Designing a minibinder against a Streptomyces ferredoxin

Target, ferredoxin from Streptomyces: MQIRIDHHTCIGSGQCVLTAPGVFTQDDDGYSELVPGGAATAARQQVQEAALSCPVQAIALGNGPPGD

Starting minibinder, 94 residues: SNYNRAIVVQRLPGGYNIYYAVRYKKKVSKKKKKRLVKRVVRKVKKIHSGEIGVRVFKRRVTIILYGVSEKDVEKLVKILKKLGKKPPHIVIRQ

In silico complex, binder last:
């Protein structure tokens, strides 16, 4: 499962962290970031719910394994 | 000048959430961020009686109006626009 975060559009709402705290965190400026290793163990449905909850739709999911 | 701001309107079942986000180009004092929060809250409470969330970061403040009724959305957006001199970036999600 690939997760992409558009940091430029993020407004620091925290909705993704509230929905999937094992996958998402926020940095010191409120940008959404991936928890290291979180995507590998996360349920796809939980990540999809976090992406849908984002008010600016900054999160997108791919079908591949986590990649560099 | 020293910040950018955004207004996001998110439609949800049963109402709306409105987000007001201010991003500073340089770090600013906690007192400056608290003054911003107080100013915004005071203005929006003239119309919005629902819950208000506040998220404060080093260079960002995000204020969340939960459960906004449809009739109040346009009025609240207008209030938020007037809180700064630069036009905000506005996003409407249906």
């Amino acid at each position: 499962m690939q997760i992409r975060i558009d940091h430029h559009t993020c407004i620091g709402s925290g909705q993704c962290v509230l929905t999937a705290p094992g996958v998402f965190t926020q940095d010191d400026d409120g940008y959404s970031e991936l928890v290291p290793g979180g995507a590998a163990t996360a349920a796809r449905q939980q990540v999809q719910e976090a992406a849908l909850s984002c008010p600016v739709q900054a999160i997108a999911l791919g079908n591949g394994p986590p990649g560099d | 000048s020293n910040y950018n701001r955004a207004i996001v309107v998110q439609r949800l079942p049963g109402g709306y959430n409105i987000y007001y986000a201010v991003r500073y180009k340089k770090k600013v004092s906690k007192k400056k961020k608290k003054r911003l929060v107080k100013r915004v809250v005071r203005k929006v409470k003239k119309i919005h009686s629902g819950e208000i969330g506040v998220r404060v970061f080093k260079r960002r403040v995000t204020i969340i109006l939960y459960g906004v009724s449809e009739k109040d959305v346009e009025k609240l957006v207008k209030i938020l626009k007037k809180l700064g001199k630069k036009p905000p970036h506005i996003v409407i999600r249906q």

All structures and all effects of sequence changes described here are computed predictions, not measurements.

The first mutant changes binder Phe57 to Tyr in strand 3 and Lys58 to Arg in the following loop, and predicted binding is about the same as for the parent sequence, the best design so far. Both edits are conservative, keeping an aromatic ring and a positive charge. Neither design settles convincingly on the target, so there are no contacts to compare, and the starting sequence remains the parent.

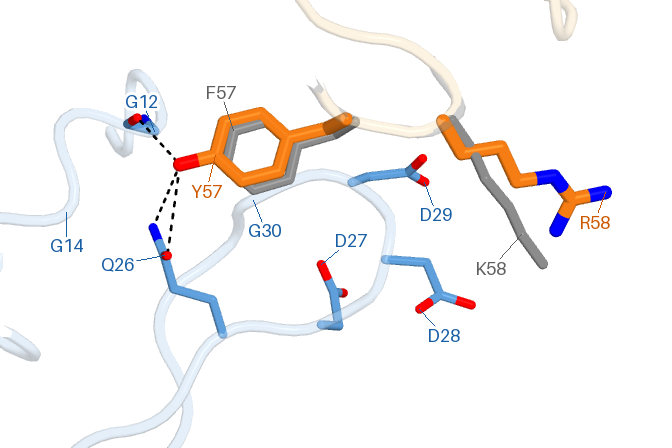
Phe57 to Tyr and Lys58 to Arg near target Gly12, Gly14 and Gln26 through Gly30, with old side chains gray, new ones orange and target residues blue. Dashes in these pictures mark polar contacts in a single prediction; a bond that most other predictions lack is treated as absent in the text.

With binder Gln10 to Asn in strand 1 and Tyr66 to Phe in strand 4, the computed effect on binding is negative. One edit shortens an amide side chain and the other removes a hydroxyl. The placement is still uncertain, so contacts cannot explain the decline. Both edits are dropped.

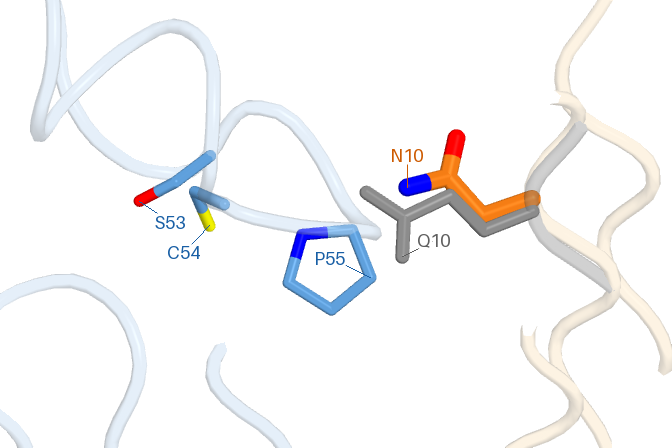
Gln10 to Asn, with target Ser53, Cys54 and Pro55.

After Arg60 to His and Ile64 to Phe, both in binder strand 4, modelled binding moves downward. A long cation gives way to a shorter, mostly neutral ring, and a branched side chain to a bulkier aromatic one. Again there is no reliable pose to show which matters, and the parent sequence stays.

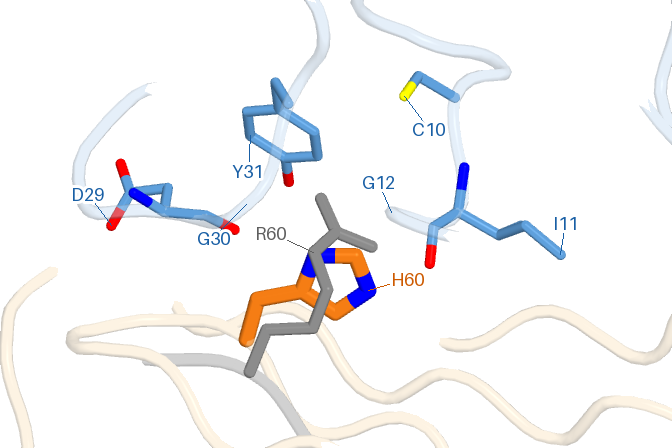
Arg60 to His, with target Cys10 through Gly12 and Asp29 through Tyr31.

Changing Arg93 to Asn in binder strand 5 improves predicted binding over the parent sequence. A well-defined complex now appears. Asn93 hydrogen bonds to the backbone of target Cys54 and Pro55, rests against that proline, and also hydrogen bonds to target Gln57. A short amide can both donate and accept hydrogen bonds at close range, which probably suits this target loop better than a long, charged arginine. This mutant becomes the parent sequence.

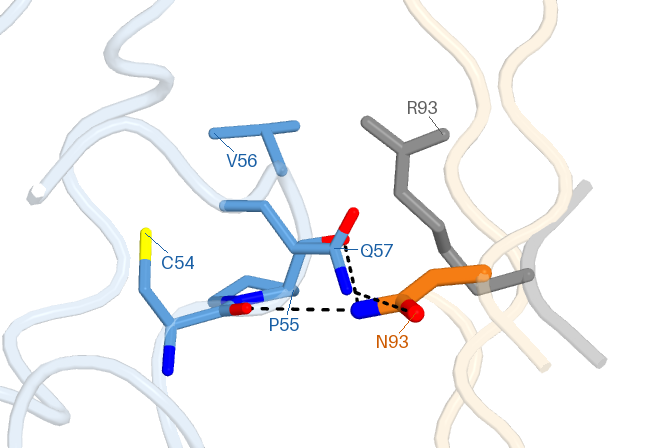
Arg93 to Asn, with target Cys54, Pro55, Val56 and Gln57.

For binder Tyr19 to Ile in strand 2 with Phe57 to Lys, the prediction is a large loss of binding. In the parent sequence, Tyr19 lies against target Ile11, Ser13 and Pro55, while Phe57 covers target Gly12, Gln26, Asp28, Asp29 and Gly30. The mutant has no dependable placement. Glycines leave backbone exposed for a flat ring to lie on, and lysine may be a poor substitute even with aspartates nearby. Since both rings go at once, neither edit can be singled out, and neither is kept.

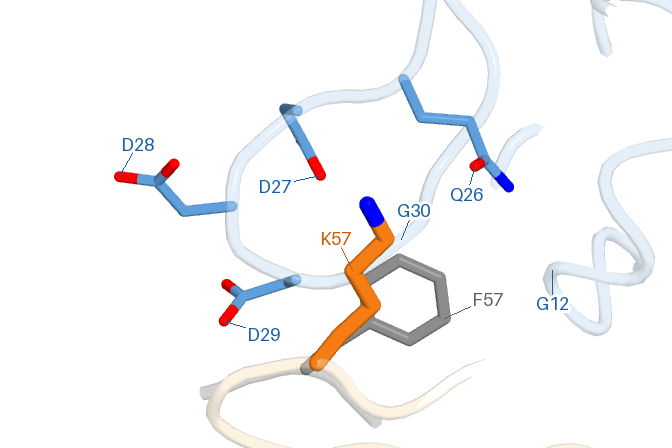
Phe57 to Lys, with target Gly12 and Gln26 through Gly30.

The mutant with Arg55 to Tyr and Phe57 to Ser, both in binder strand 3, is far inferior to the parent sequence in predicted binding. Arg55 had hydrogen bonded to target Gln26, and serine is too small to cover the surface beneath Phe57. The defined pose disappears and the edits are discarded. Both replacements that remove the ring at binder position 57 accompany large losses, which suggests that it matters, although each comes with a second edit.

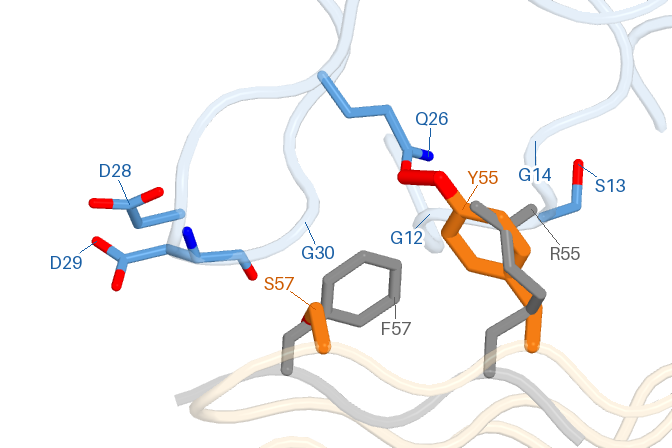
Phe57 to Ser and Arg55 to Tyr, with target Gly12 through Gly14, Gln26 and Asp28 through Gly30.

Binder Ala6 to Met in strand 1, together with Tyr19 to Arg, is predicted to diminish binding greatly. Ala6 only grazes target Ile11 in the parent sequence, and the mutant cannot be placed with confidence. Methionine may be too long for the gap, or arginine may be unsuited to the largely nonpolar patch that Tyr19 covers at target Ile11 and Pro55. The parent sequence is retained.

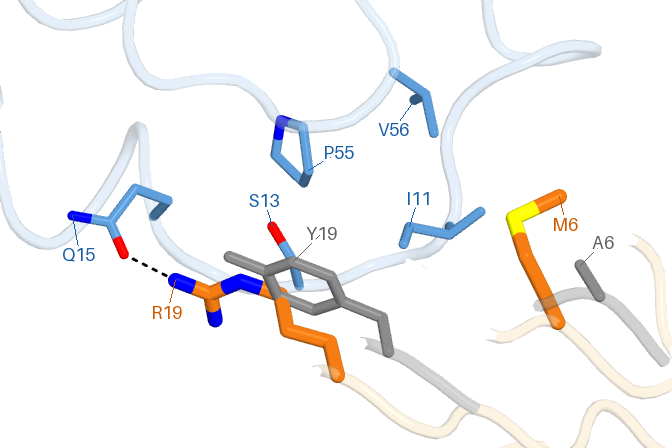
Tyr19 to Arg and Ala6 to Met, with target Ile11, Ser13, Gln15, Pro55 and Val56.

Pairing Ala6 to Phe with Gln10 to Leu in binder strand 1 is computed to be strongly negative for binding. Gln10 had reached the backbone of target Ser53 with a hydrogen bond while leaning on target Pro55. Leucine cannot make that bond, and phenylalanine may crowd target Ile11. Either could explain why the pose is no longer defined, and both edits are set aside.

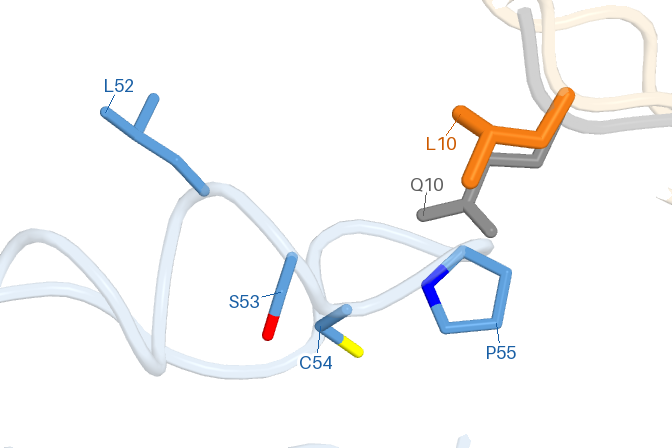
Gln10 to Leu, with target Leu52 through Pro55.

When binder Asn93 changes to Thr, modelled binding falls relative to the parent sequence. The complex becomes uncertain, and the bonds to target Cys54, Pro55 and Gln57 can no longer be assigned. Threonine is polar too, but it is shorter, branched and lacks an amide. Since neither arginine nor threonine supports the pose, the reach and geometry of asparagine seem to count for more than polarity alone. Asn93 stays.

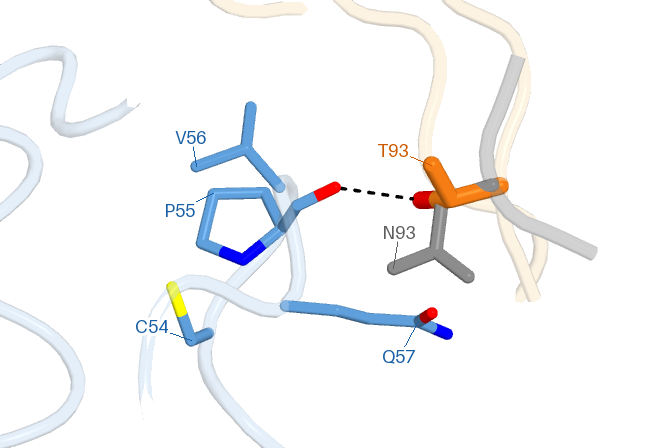
Asn93 to Thr, with target Cys54, Pro55, Val56 and Gln57.

With binder Ala6 to Val and Ala21 to Ser in strand 2, predicted binding improves greatly. Val6 sits against target Ile11, which alanine hardly reached. Ser21 keeps the contact that Ala21 had with the same isoleucine and adds a hydrogen bond to its backbone. These small enlargements plausibly fill space without the crowding that methionine or phenylalanine might cause at position 6, though their contributions cannot be separated.

The surroundings shift as well. The backbone of binder Ser1 bonds to that of target Cys10, and binder Asn2 forms hydrogen bonds with target His8. Meanwhile binder Val8 leaves target Ile11, binder Arg23 releases target Tyr31, and binder Arg60 loses its bond to the backbone of target Cys10. Both edits enter the parent sequence.

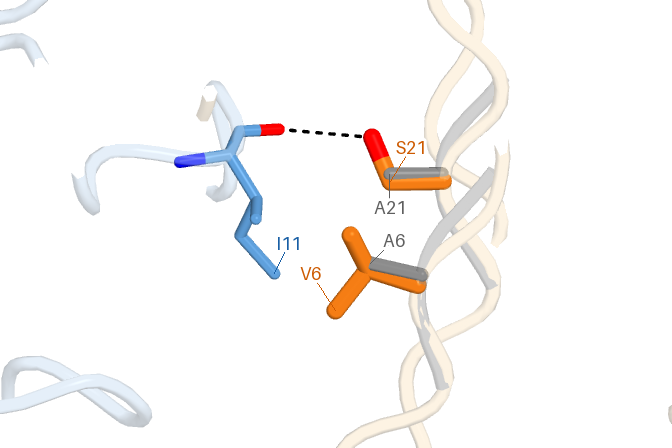
Ala21 to Ser and Ala6 to Val, with target Ile11.

For binder Tyr19 to Phe with Thr62 to Val in strand 4, the prediction is a gain in binding. Each edit removes a hydroxyl while roughly preserving shape. Phe19 stays on target Ser13 and Pro55 and trades Ile11 for Gln15. Val62 gives up the hydrogen bond from threonine to the backbone of target Ile11 and lies against Gly12 instead. Binder Arg60 now bonds to the backbone of target Ile11 and Asp29, while binder Asn2 loses its backbone bond and packing with target His8, and binder Phe57 leaves target Gly12.

One reading is that arginine takes over the polar job at target Ile11, freeing position 62 for nonpolar packing. Neither edit is tested alone, and the two are carried forward together.

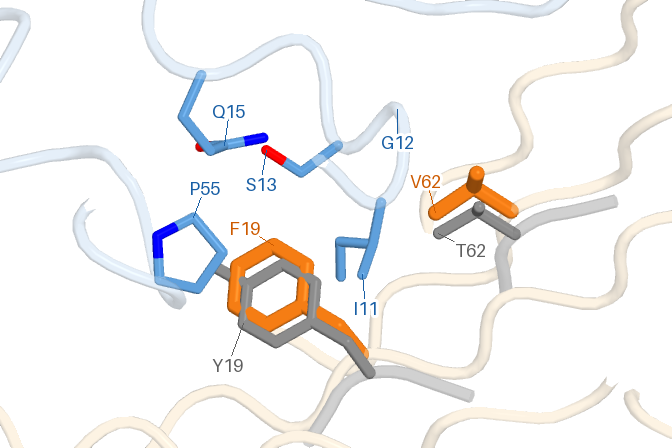
Tyr19 to Phe and Thr62 to Val, with target Ile11, Gly12, Ser13, Gln15 and Pro55.

The mutant with binder Ile18 to Val in strand 2 and Glu70 to Lys in helix 2 is about level with the parent sequence in predicted binding. Neither position has a lasting contact with the target before or after, which probably explains why even a charge reversal makes little difference. The edits are not adopted.

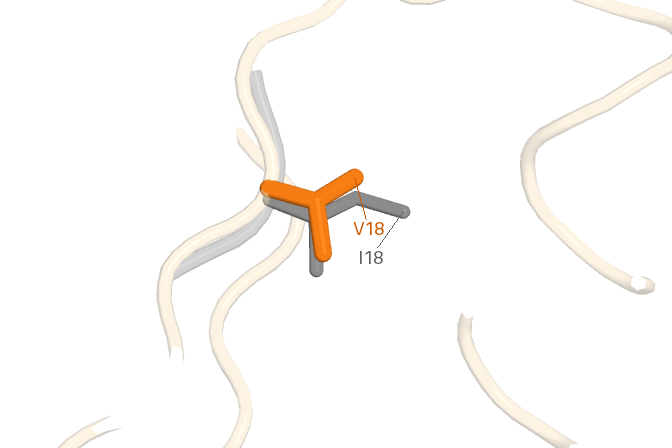
Ile18 to Val, with no target residue close enough to be drawn.

Binder Lys43 to Arg in helix 1, with Val91 to Ile in strand 5, brings essentially no predicted change in binding. Position 43 stays clear of the target. The longer Ile91 just brushes target Val56, which valine did not steadily reach, but so light a touch seems to add little. The parent sequence stands.

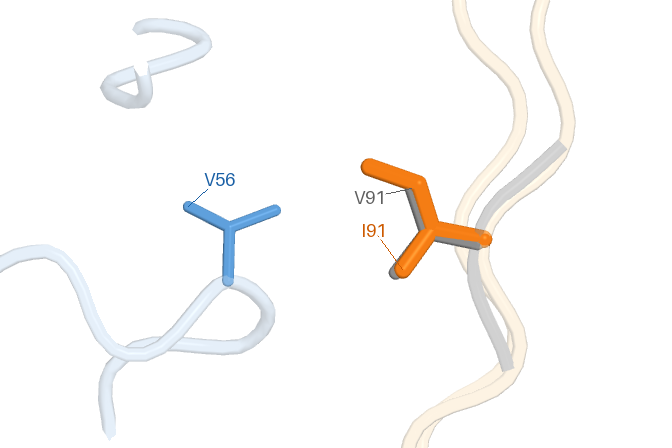
Val91 to Ile, with target Val56.

Taken alone, binder Lys43 to Arg is also computed to be flat for binding. The charge is conserved and neither side chain engages the target. This makes it unlikely that the previous mutant hid opposing effects of its two edits. Lys43 is retained.

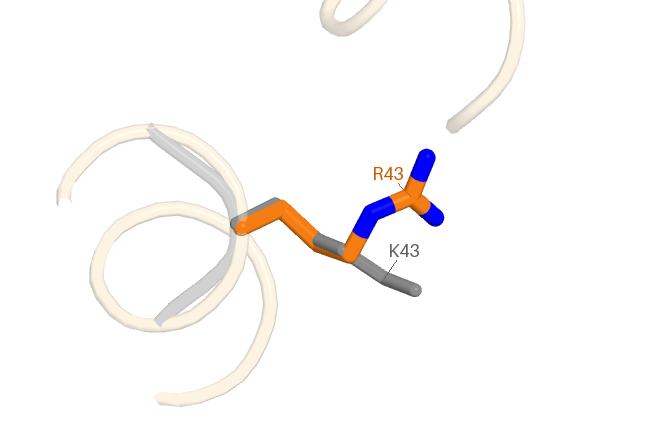
Lys43 to Arg, with no target residue close enough to be drawn.

After binder Arg60 to Gln, modelled binding drops sharply. Arg60 had spanned two parts of the target, lying against Ile11 and Asp29, bonding to the backbone of each, and hydrogen bonding to Tyr31. Gln60 keeps only the bond to Ile11. Neighbouring binder Arg59 also loses its backbone bond and packing with target Asp29. Binder Arg23 picks up target Tyr31 and binder Arg55 meets target Gly14, but these evidently do not compensate.

This is a single edit, so the loss belongs to position 60. The length and multiple hydrogen bond donors of arginine probably make the bridge possible, which also fits the earlier decline with histidine in a double mutant. Arg60 stays.

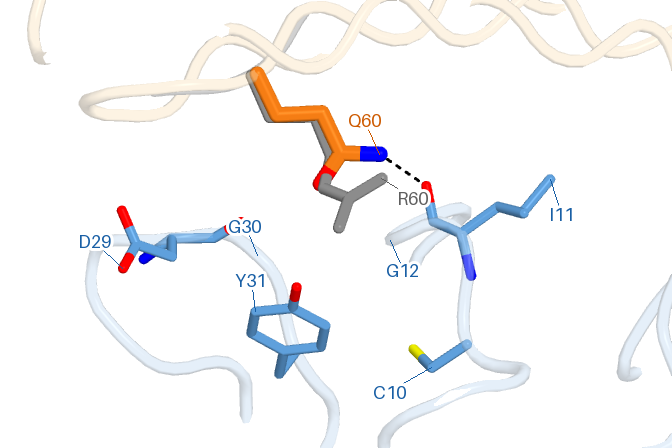
Arg60 to Gln, with target Cys10 through Gly12 and Asp29 through Tyr31.

Changing Ser1 to Arg at the binder's N terminus along with Ser21 to Arg weakens predicted binding. Ser1 had made backbone hydrogen bonds with the backbone of target His8 and Cys10, whereas Arg1 only skims His8. Arg21 still touches target Ile11 but lacks the hydrogen bond that serine made. Binder Val6 comes off target Ile11, binder Lys58 loses its packing on target Asp28, and binder Arg60 exchanges its backbone bond at target Asp29 for one at Cys10. The bulkier side chains may be displacing a close fit, and neither edit is kept.

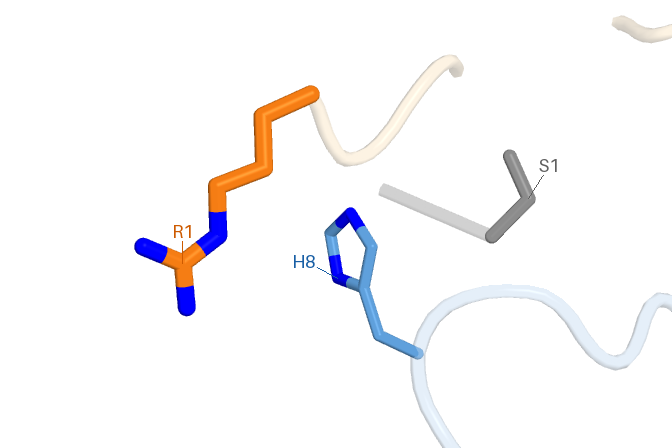
Ser1 to Arg, with target His8 and the old binder laid onto the new pose.

For binder Lys82 to Ser in helix 2 with Pro88 to Ala in a loop, the prediction is no real change in binding. Removing a charge and freeing the backbone could affect the binder itself, but neither position holds a contact with the target in either design. The parent sequence is unchanged.

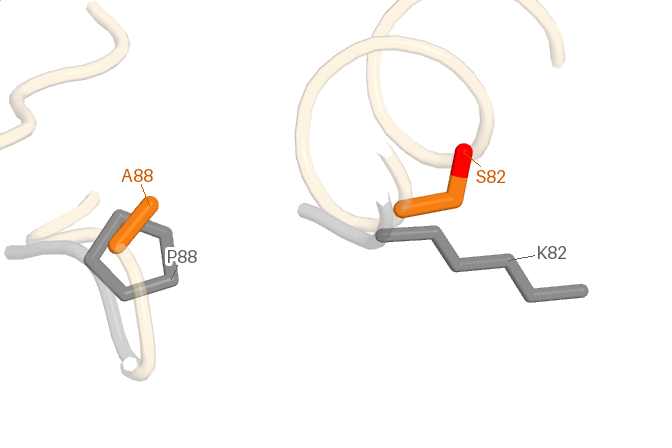
Lys82 to Ser and Pro88 to Ala, with no target residue close enough to be drawn.

The best design overall carries Ala6 to Val, Tyr19 to Phe, Ala21 to Ser, Thr62 to Val and Arg93 to Asn. It is predicted to bind far better than the starting design, with a confidently modelled interface.

Final minibinder: SNYNRVIVVQRLPGGYNIFYSVRYKKKVSKKKKKRLVKRVVRKVKKIHSGEIGVRVFKRRVVIILYGVSEKDVEKLVKILKKLGKKPPHIVINQ

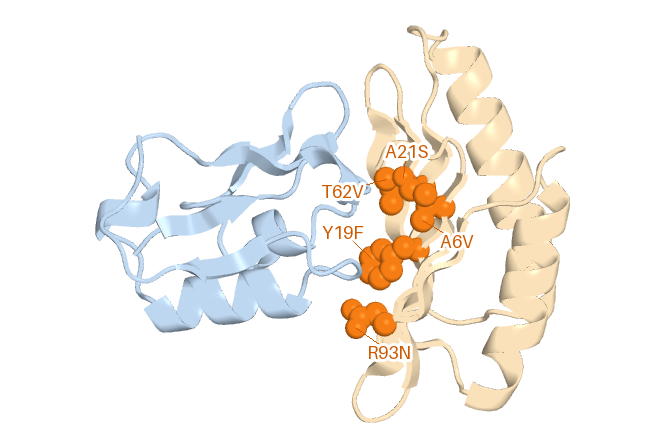
The whole final complex, with the target pale blue, the binder pale orange and side chains that differ from the start as orange spheres.

The predictions favor a binder that fits closely around target Ile11 and Gly12. Compact nonpolar side chains do the packing here, with binder Val6 and Val8 on Ile11 and binder Val62 on Gly12. Binder Ser21 bonds to the Ile11 backbone, and the backbone of binder Ser1 pairs with target His8 and Cys10. Around target Pro55, they favor amides that reach the backbone, binder Gln10 to Ser53 and binder Asn93 to Pro55, with binder Val8 and the ring of Phe19 resting on the proline.

At the target's acidic loop, the predictions favor an aromatic ring at binder position 57, backbone bonding from binder Lys58 to target Asp28, a salt bridge from binder Arg59 to target Asp29, and binder Arg60 linking target Asp29 and Tyr31 to Ile11. Single edits give the firmest support to Arg60 and Asn93. Paired edits argue more tentatively against losing the rings at binder positions 19 and 57, replacing Gln10, or putting large side chains at positions 1, 6 and 21. The edits tried away from the interface, at binder positions 18, 43, 70, 82 and 88, offer no predicted benefit.